# Ranking minibinder mutants against an alanine N-acetyltransferase

The target is [ribosomal protein bS18]-alanine N-acetyltransferase from Oscillospiraceae.

Target sequence: MTIVPLSEENVQLFSQTAAKILPEAWSFETYQKQLSNSDDISFLALCNGEAAGFISVWCVCGEAEINNIGVLEKFRRMGIAKALFDSAYNAAKAEKWYLEVRESNLGAISFYEKLGFERVGMRKNFYTAPTENAVLMALQPTENGEINDI

Starting binder, the first template: SRLSRAELRAERQEAIKERYWEEKYELRRARERALAEAGPGDRQDVQAAFVEALNELRKRSRKEFEAQ

Predicted structure:
């Protein structure tokens, strides 16, 4: 597999890939604008020349947020989501990472925990349709400098 | 005692980050309320409006942060 940054050459493929993975994906124009903004950090995964997945991150002031991450079903269970995150992690050099996720989304929570994210809080009844708590998760490297080995 | 120039800048930067998180939280709540009221055909429009508002907030917060 090959992980490449979002670029003028691949932004159309990137946007098409995101739209296949997420029913409410961000627009092509939004990703196109990211090309001129150093706060936006995005990567596309390719397997045998095919688009397999993507990650979109926003990073400023030493803090990063995952906007979206996803892998096409046919390419799952190949370590692609981890490779996408590792690429964004190394590029952002953020001091802390944040995300929120539905409490019932056990697969995503497990994935983030394997990356070294910890549960740091909860927002009761944050989500609607259906009503559900949000789990707050954060990743902060220790002063000894490492997330746990993956 | 008096804060140095660097310490004053750090305090203003922390305040900007706190406001960003508060405003982002309110945008996410607004999106959730709109999704609760939306029909299936309107959910993409709700998401697009949220993304636009979030990107505008981020641009404003970055500019404010850099001005310190």
């Amino acid at each position: 597999m090959t992980i490449v940054p979002l670029s003028e050459e691949n932004v159309q493929l990137f946007s098409q890939t995101a739209a296949k993975i997420l029913p409410e994906a961000w627009s092509f124009e939004t990703y196109q604008k990211q090309l001129s903004n150093s706060d936006d950090i995005s990567f596309l995964a390719l397997c045998n020349g095919e688009a397999a997945g993507f990650i979109s991150v926003w990073c400023v002031c030493g803090e990063a947020e995952i906007n979206n991450i996803g892998v096409l079903e046919k390419f799952r269970r190949m370590g692609i989501a981890k490779a996408l995150f590792d690429s964004a992690y190394n590029a952002a050099k953020a001091e802390k990472w944040y995300l929120e996720v539905r409490e019932s989304n056990l697969g995503a929570i497990s994935f983030y925990e394997k990356l070294g994210f910890e549960r740091v809080g909860m927002r009761k009844n944050f989500y609607t349709a259906p009503t559900e708590n949000a789990v707050l998760m954060a990743l902060q490297p220790t002063e000894n400098g490492e997330i746990n080995d993956i | 005692s008096r804060l140095s120039r660097a310490e004053l800048r750090a305090e203003r930067q922390e305040a900007i980050k706190e406001r960003y998180w508060e405003e982002k939280y309110e945008l996410r709540r607004a999106r959730e309320r709109a999704l609760a009221e939306a029909g299936p055909g309107d959910r993409q429009d709700v998401q697009a409006a949220f993304v636009e508002a979030l990107n505008e907030l981020r641009k404003r917060s970055r500019k404010e942060f850099e001005a310190q």

Every structure here, and every gain, loss or lack of change in binding, is computed rather than measured.

## 1. Tyrosine in place of Arg58

Arg58, on the binder's second helix, lies against the target's Trp58, forms a salt bridge with its Glu65 and hydrogen-bonds to its Asn67. What does tyrosine do here?

Result: Predicted affinity is about the same, and the template stays. Tyrosine touches target Trp58 and Val60 but gives up both polar links. The binder shifts, gaining and losing other contacts in a trade that may even out.

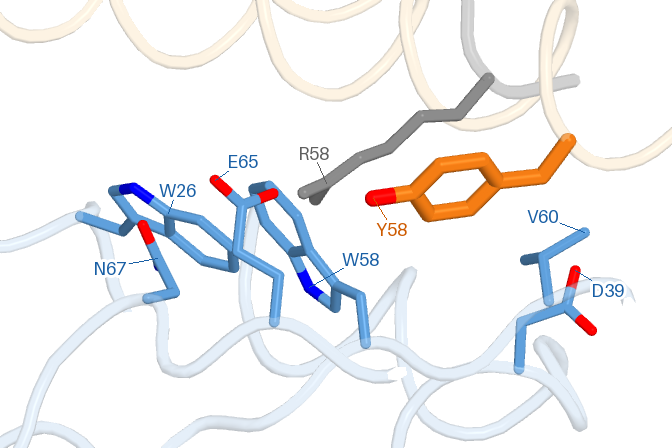
Tyrosine (orange) in place of Arg58 (gray), with target residues including Trp58, Val60, Glu65 and Asn67 in blue. Here and below, any dashes link polar atoms that lie close in one sampled model; the description keeps to bonds found in a majority of the models.

## 2. Threonine in place of Glu32

Glu32, on the binder's first helix, rests against target loop residues Tyr127 and Thr128, hydrogen-bonding to the latter's backbone and side chain. How does threonine compare?

Result: The mutant ranks worse. It cannot be placed reliably on the target, but threonine is plausibly too short to reproduce those bonds.

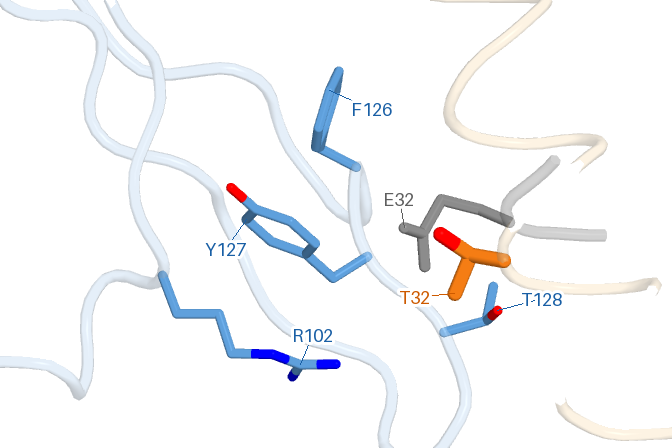
Threonine in place of Glu32, with target Phe126, Tyr127 and Thr128.

## 3. Methionine in place of Val51

The binder's Val51, in helix 2, sits against target Trp26. What happens with the longer methionine?

Result: Predicted affinity decreases, and the binding geometry is uncertain. The spot beside this tryptophan may prefer a compact side chain to a long, flexible one.

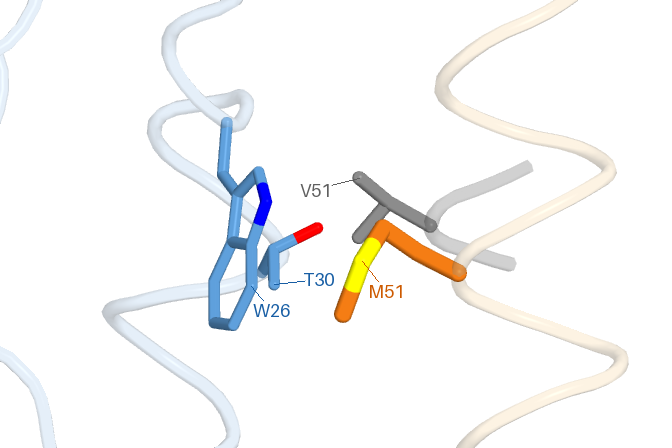
Methionine in place of Val51, with target Trp26 and Thr30.

## 4. Valine in place of Arg29

In helix 1, the binder's Arg29 leans on target Phe126. How does a small, uncharged valine fare?

Result: The ranking hardly moves, and the mutation is not kept. Valine still meets Phe126, while binder Val51 picks up target Thr30. This contact seems not to need a charge.

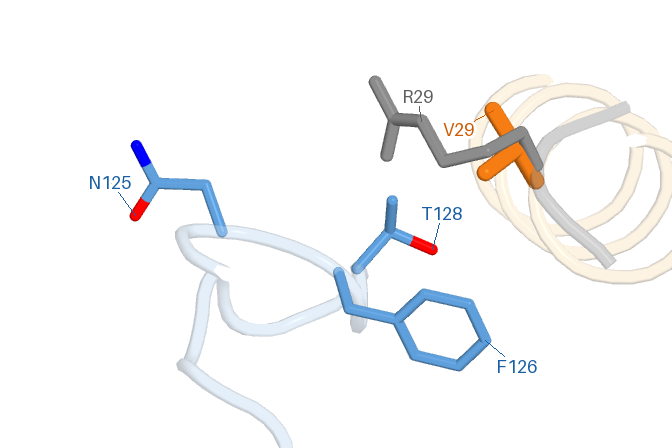
Valine in place of Arg29, with target Asn125, Phe126 and Thr128.

## 5. Leucine in place of Glu32

The binder's Glu32 hydrogen-bonds to target Thr128. What about leucine, similar in bulk but nonpolar?

Result: This mutant is predicted to bind far worse, and no dependable pose emerges. Taken with threonine, it suggests that the target loop wants both reach and hydrogen-bond acceptors.

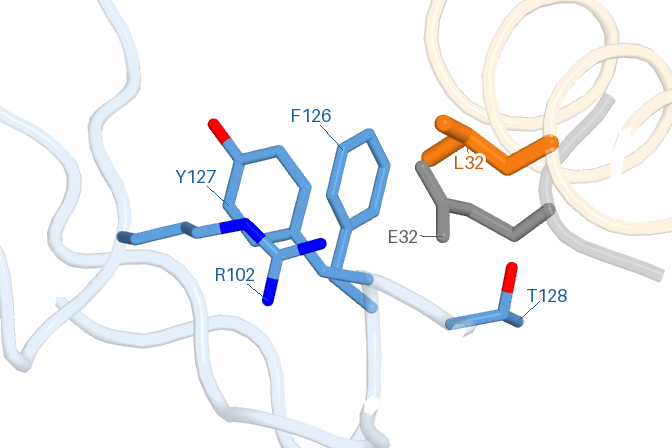
Leucine in place of Glu32, with target Phe126, Tyr127 and Thr128.

## 6. Aspartate in place of Gln44

Early in helix 2, the binder's Gln44 hydrogen-bonds to the backbone of target Ala25. What does aspartate change?

Result: The mutation is predicted to impair binding. Aspartate makes no lasting target contact, although binder Arg29 gains a bond to the backbone of target Asn125. The likely reason is that aspartate is shorter and cannot donate a side-chain hydrogen bond.

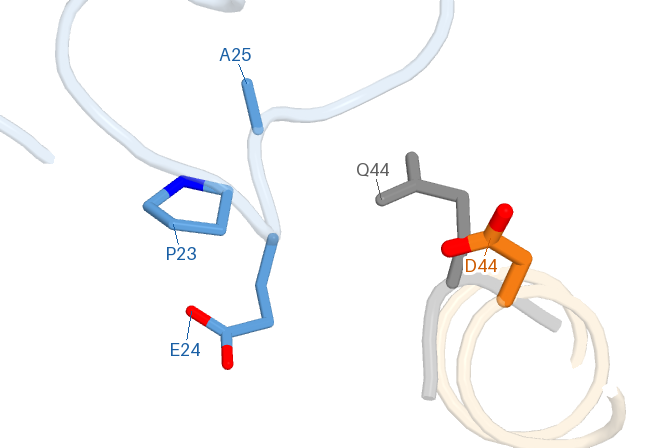
Aspartate in place of Gln44, with target Pro23, Glu24 and Ala25.

## 7. Glutamine in place of Arg58

The template still has Arg58, contacting the target's Trp58, Glu65 and Asn67. What follows from a shorter, neutral glutamine?

Result: Predicted affinity is far higher, and this mutant becomes the template. Glutamine hydrogen-bonds to target Asn37 and nestles against target Asp39, Trp58 and Val60.

The binder also shifts: its Lys17 reaches target Cys61, its Arg28 pairs with target Glu65, and its Tyr20 leaves target Trp58 and Glu65 for Val60. Tyrosine also touched Val60 and moved the binder, to no benefit, so a smaller polar side chain may simply fit better.

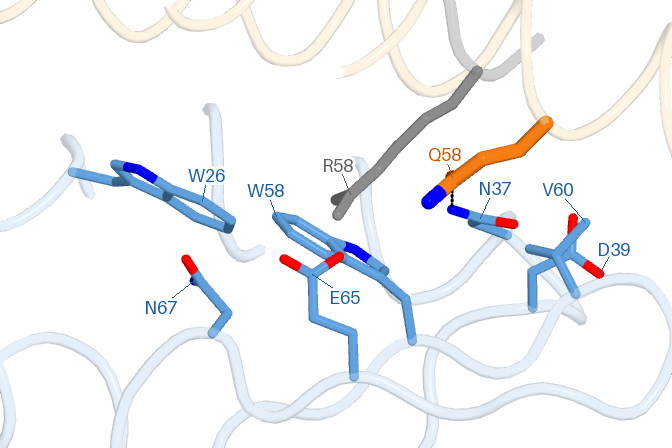
Glutamine in place of Arg58, with target Asn37, Asp39, Trp58 and Val60.

## 8. Histidine in place of Gln58

The binder's new Gln58 bonds to the target's Asn37 and touches its Asp39, Trp58 and Val60. Where does histidine rank?

Result: It ranks about level, so glutamine stays. Histidine holds only the Trp58 and Val60 contacts, and binder Lys24 now meets target Trp58. Modest size and polarity may matter more than the Asn37 bond itself.

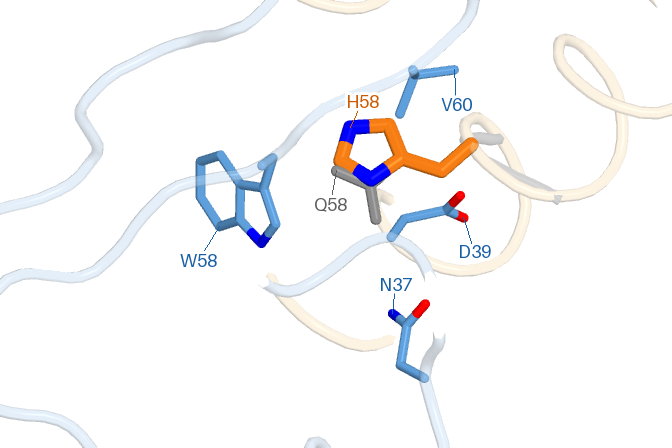
Histidine in place of Gln58, with target Asn37, Asp39, Trp58 and Val60.

## 9. Alanine in place of Gln47

In the current template, Gln47 of helix 2 lies against target Trp26. What if it is trimmed to alanine?

Result: Predicted affinity decreases sharply. Alanine has no consistent contact with the target, probably because a methyl group cannot reach Trp26. A new contact between binder Lys24 and target Trp58 does not compensate.

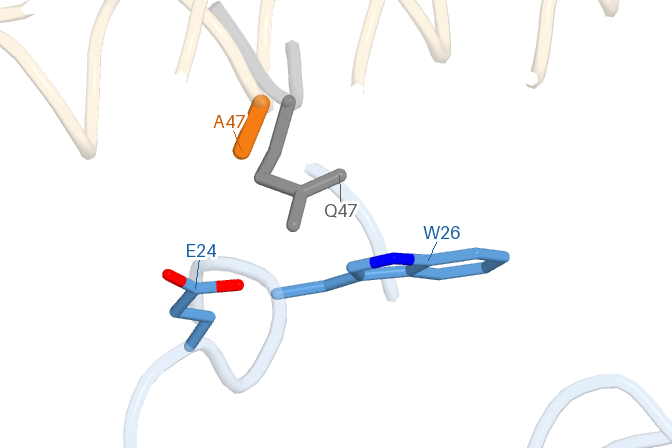
Alanine in place of Gln47, with target Glu24 and Trp26.

## 10. Glutamate in place of Leu35

Leu35, in the binder's first helix, only grazes target Glu24. What is the effect of glutamate here?

Result: The mutant ranks far worse, with no trustworthy placement on the target. Repulsion from Glu24 is one possible cause, and the loss of leucine's hydrophobic bulk is another.

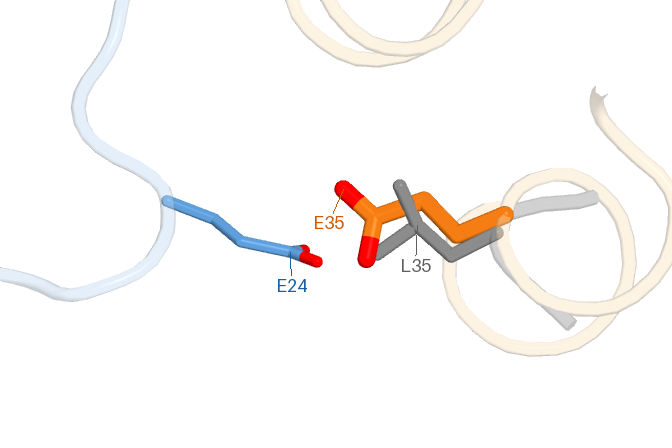
Glutamate in place of Leu35, overlaid on the template's pose, with target Glu24.

## 11. Threonine in place of Leu35

How does uncharged threonine do in place of the binder's Leu35, with its glancing contact to target Glu24?

Result: Predicted affinity is again far lower and the pose uncertain, so charge alone cannot explain both mutants. Nor can so faint a contact. Leucine may instead support the binder's own helices.

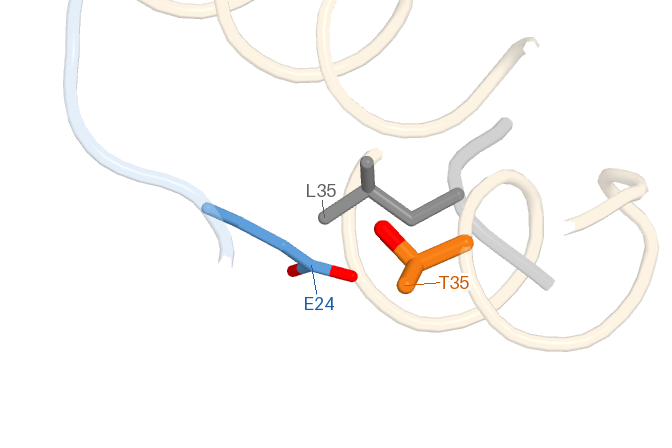
Threonine in place of Leu35, with target Glu24.

## 12. Methionine in place of Ala36

The binder's Ala36, late in helix 1, touches target Thr128. Does methionine's extra bulk matter?

Result: Predicted binding is essentially unchanged, and alanine stays. Methionine keeps the contact, while binder Glu32 loses a backbone hydrogen bond to Thr128. There seems to be room here, but little to gain by filling it.

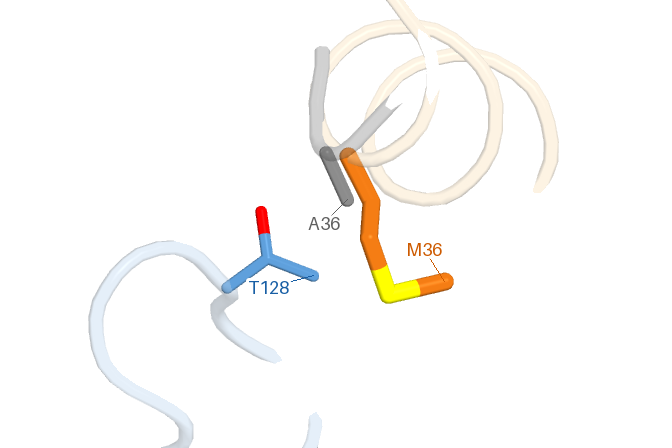
Methionine in place of Ala36, with target Thr128.

## 13. Tyrosine in place of Lys17

Lys17, in the binder's first helix, rests on target Cys61 and Glu63 and forms salt bridges with target Glu63 and Glu95. What happens with tyrosine?

Result: The mutation is predicted to impair binding severely. No clear binding mode emerges, but losing a positive charge beside two glutamates is a likely cause.

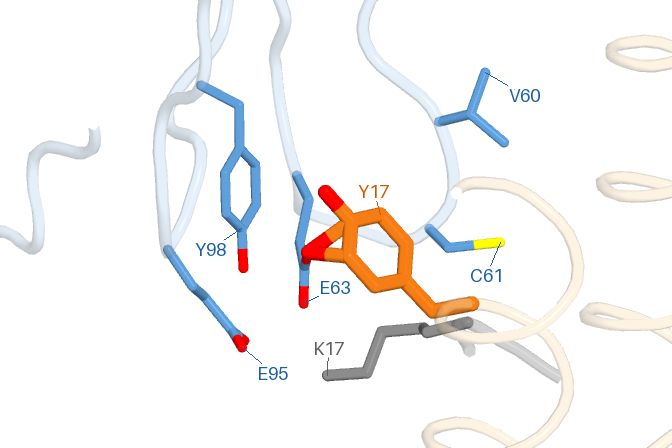
Tyrosine in place of Lys17, with target Cys61, Glu63 and Glu95.

## 14. Valine in place of Leu54

The binder's Leu54, in helix 2, presses against Trp58 on a target strand. How does the smaller valine compare?

Result: The mutant is predicted to bind better and becomes the template. Valine keeps the tryptophan contact, and binder Lys24 and Val51 join it. Binder Asn55 loses its bond to target Asn37, and binder Arg62 its packing against target Asp39. A shorter hydrophobic side chain may let its neighbors close around the ring.

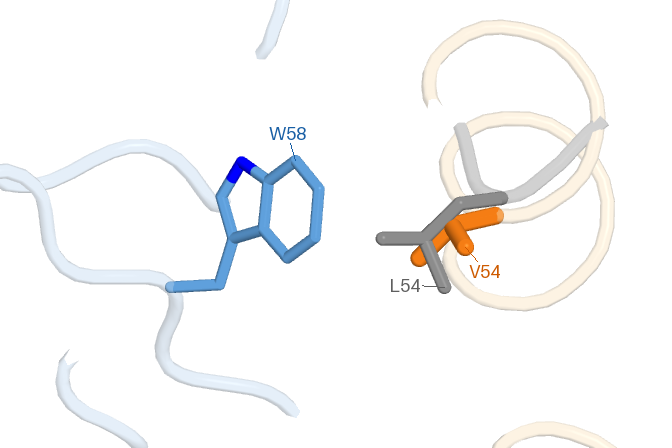
Valine in place of Leu54, with target Trp58.

## 15. Arginine in place of Lys17

The binder's Lys17 still touches target Cys61 and pairs with target Glu63 and Glu95. What does arginine, also positive, do?

Result: Predicted affinity holds steady, and lysine stays. Arginine keeps the Glu95 salt bridge, lies against Glu63 and hydrogen-bonds to the Cys61 backbone. Binder Glu14 ends up near the like-charged Glu63. Either basic residue appears to suit this acidic patch.

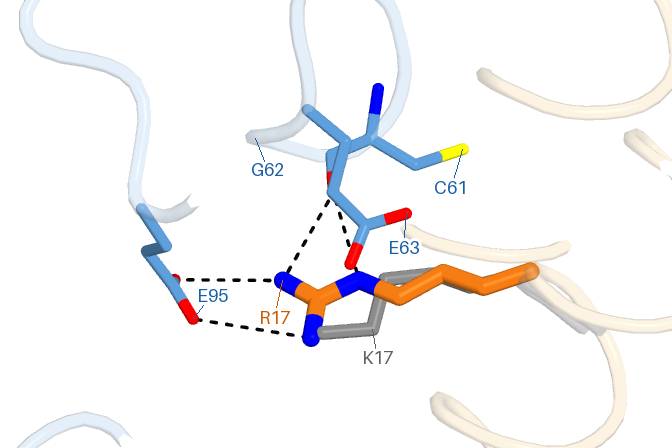
Arginine in place of Lys17, with target Cys61, Glu63 and Glu95.

## 16. Leucine in place of Gln47

The binder's Gln47 sits against target Trp26. What if nonpolar leucine takes over?

Result: The mutant ranks about the same and is set aside. Leucine also meets Trp26. Binder Gln44 gains a bond to the backbone of target Ser27, and binder Phe50 parts from target Trp58. Given the alanine outcome, reach probably counts for more than polarity.

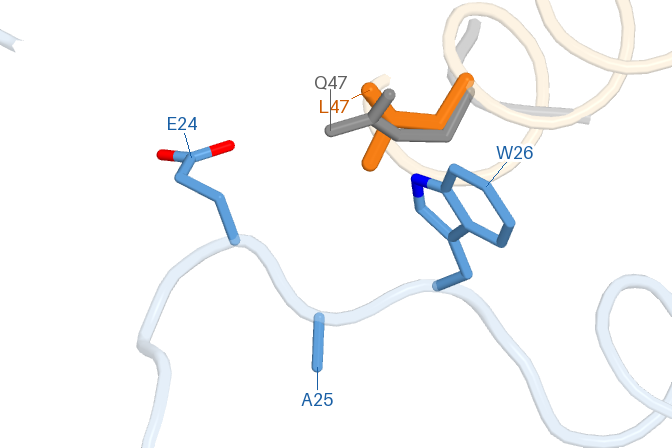
Leucine in place of Gln47, with target Glu24, Ala25 and Trp26.

## 17. Phenylalanine in place of Lys17

The binder's Lys17 combines packing against target Cys61 and Glu63 with salt bridges to target Glu63 and Glu95. How does phenylalanine fare?

Result: It is predicted to bind far worse. The ring preserves the packing, and binder Arg62 also reaches Cys61, but both salt bridges vanish. Alongside tyrosine and arginine, this points to a need for positive charge.

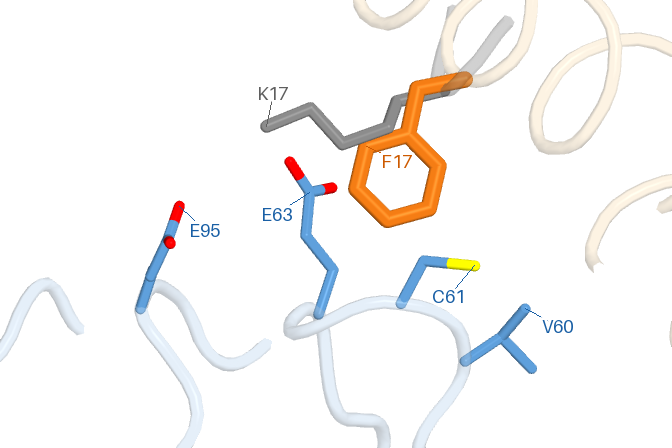
Phenylalanine in place of Lys17, with target Cys61, Glu63 and Glu95.

## 18. Glutamine in place of Val54

The template's Val54 touches target Trp58. What does a longer, polar glutamine bring?

Result: Predicted affinity is lower. Glutamine still meets the tryptophan, but binder Lys24 and Val51 lose it. Binder Asn55 switches from target Gln34 to Asn37, and binder Arg28 bonds to target Asn67. Like leucine, glutamine may hold its neighbors away from the ring.

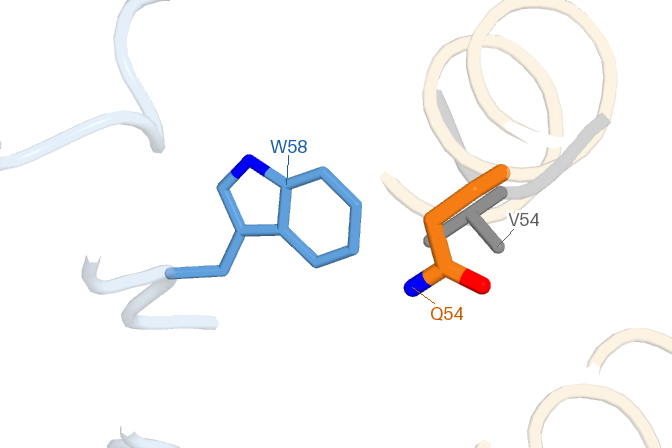
Glutamine in place of Val54, with target Trp58.

## What this target wants from a binder

The best design is mutant 14, which carries glutamine in place of Arg58 and valine in place of Leu54. It ranks far better than the start, and its interface is predicted with confidence.

Final sequence: SRLSRAELRAERQEAIKERYWEEKYELRRARERALAEAGPGDRQDVQAAFVEAVNELQKRSRKEFEAQ

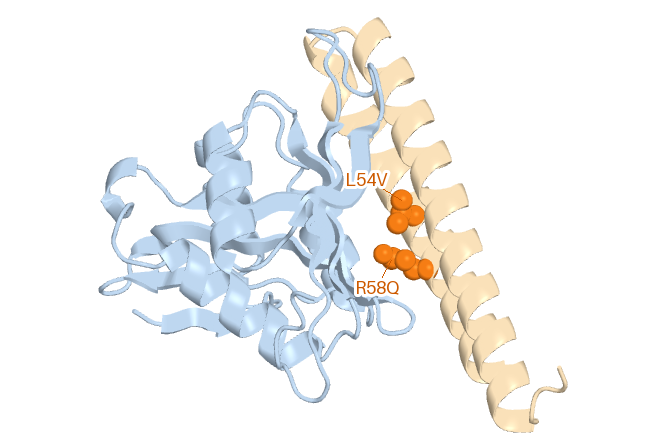
The final complex, with the target pale blue, the binder pale orange and the binder's Gln58 and Val54 side chains as orange spheres.

On the binder's first helix, the predictions favor lysine or arginine at 17, facing target Glu63 and Glu95, along with glutamate at 32 for target Thr128 and leucine at 35. Positions 29 and 36 tolerate the mutations tried. Binder Tyr20, Trp21, Lys24, Tyr25 and Arg28 also line the modelled interface but are untested.

On the second helix, they favor compact, hydrophobic valine at 54 and medium-sized, polar glutamine or histidine at 58, both against target Trp58. Target Trp26 is best served by valine at 51 and glutamine or leucine at 47, and the backbone of target Ala25 by glutamine at 44.

The predictions argue against aromatic rings at binder position 17, threonine or leucine at 32, glutamate or threonine at 35, aspartate at 44, alanine at 47, methionine at 51, longer side chains at 54, and bulky arginine or tyrosine at 58.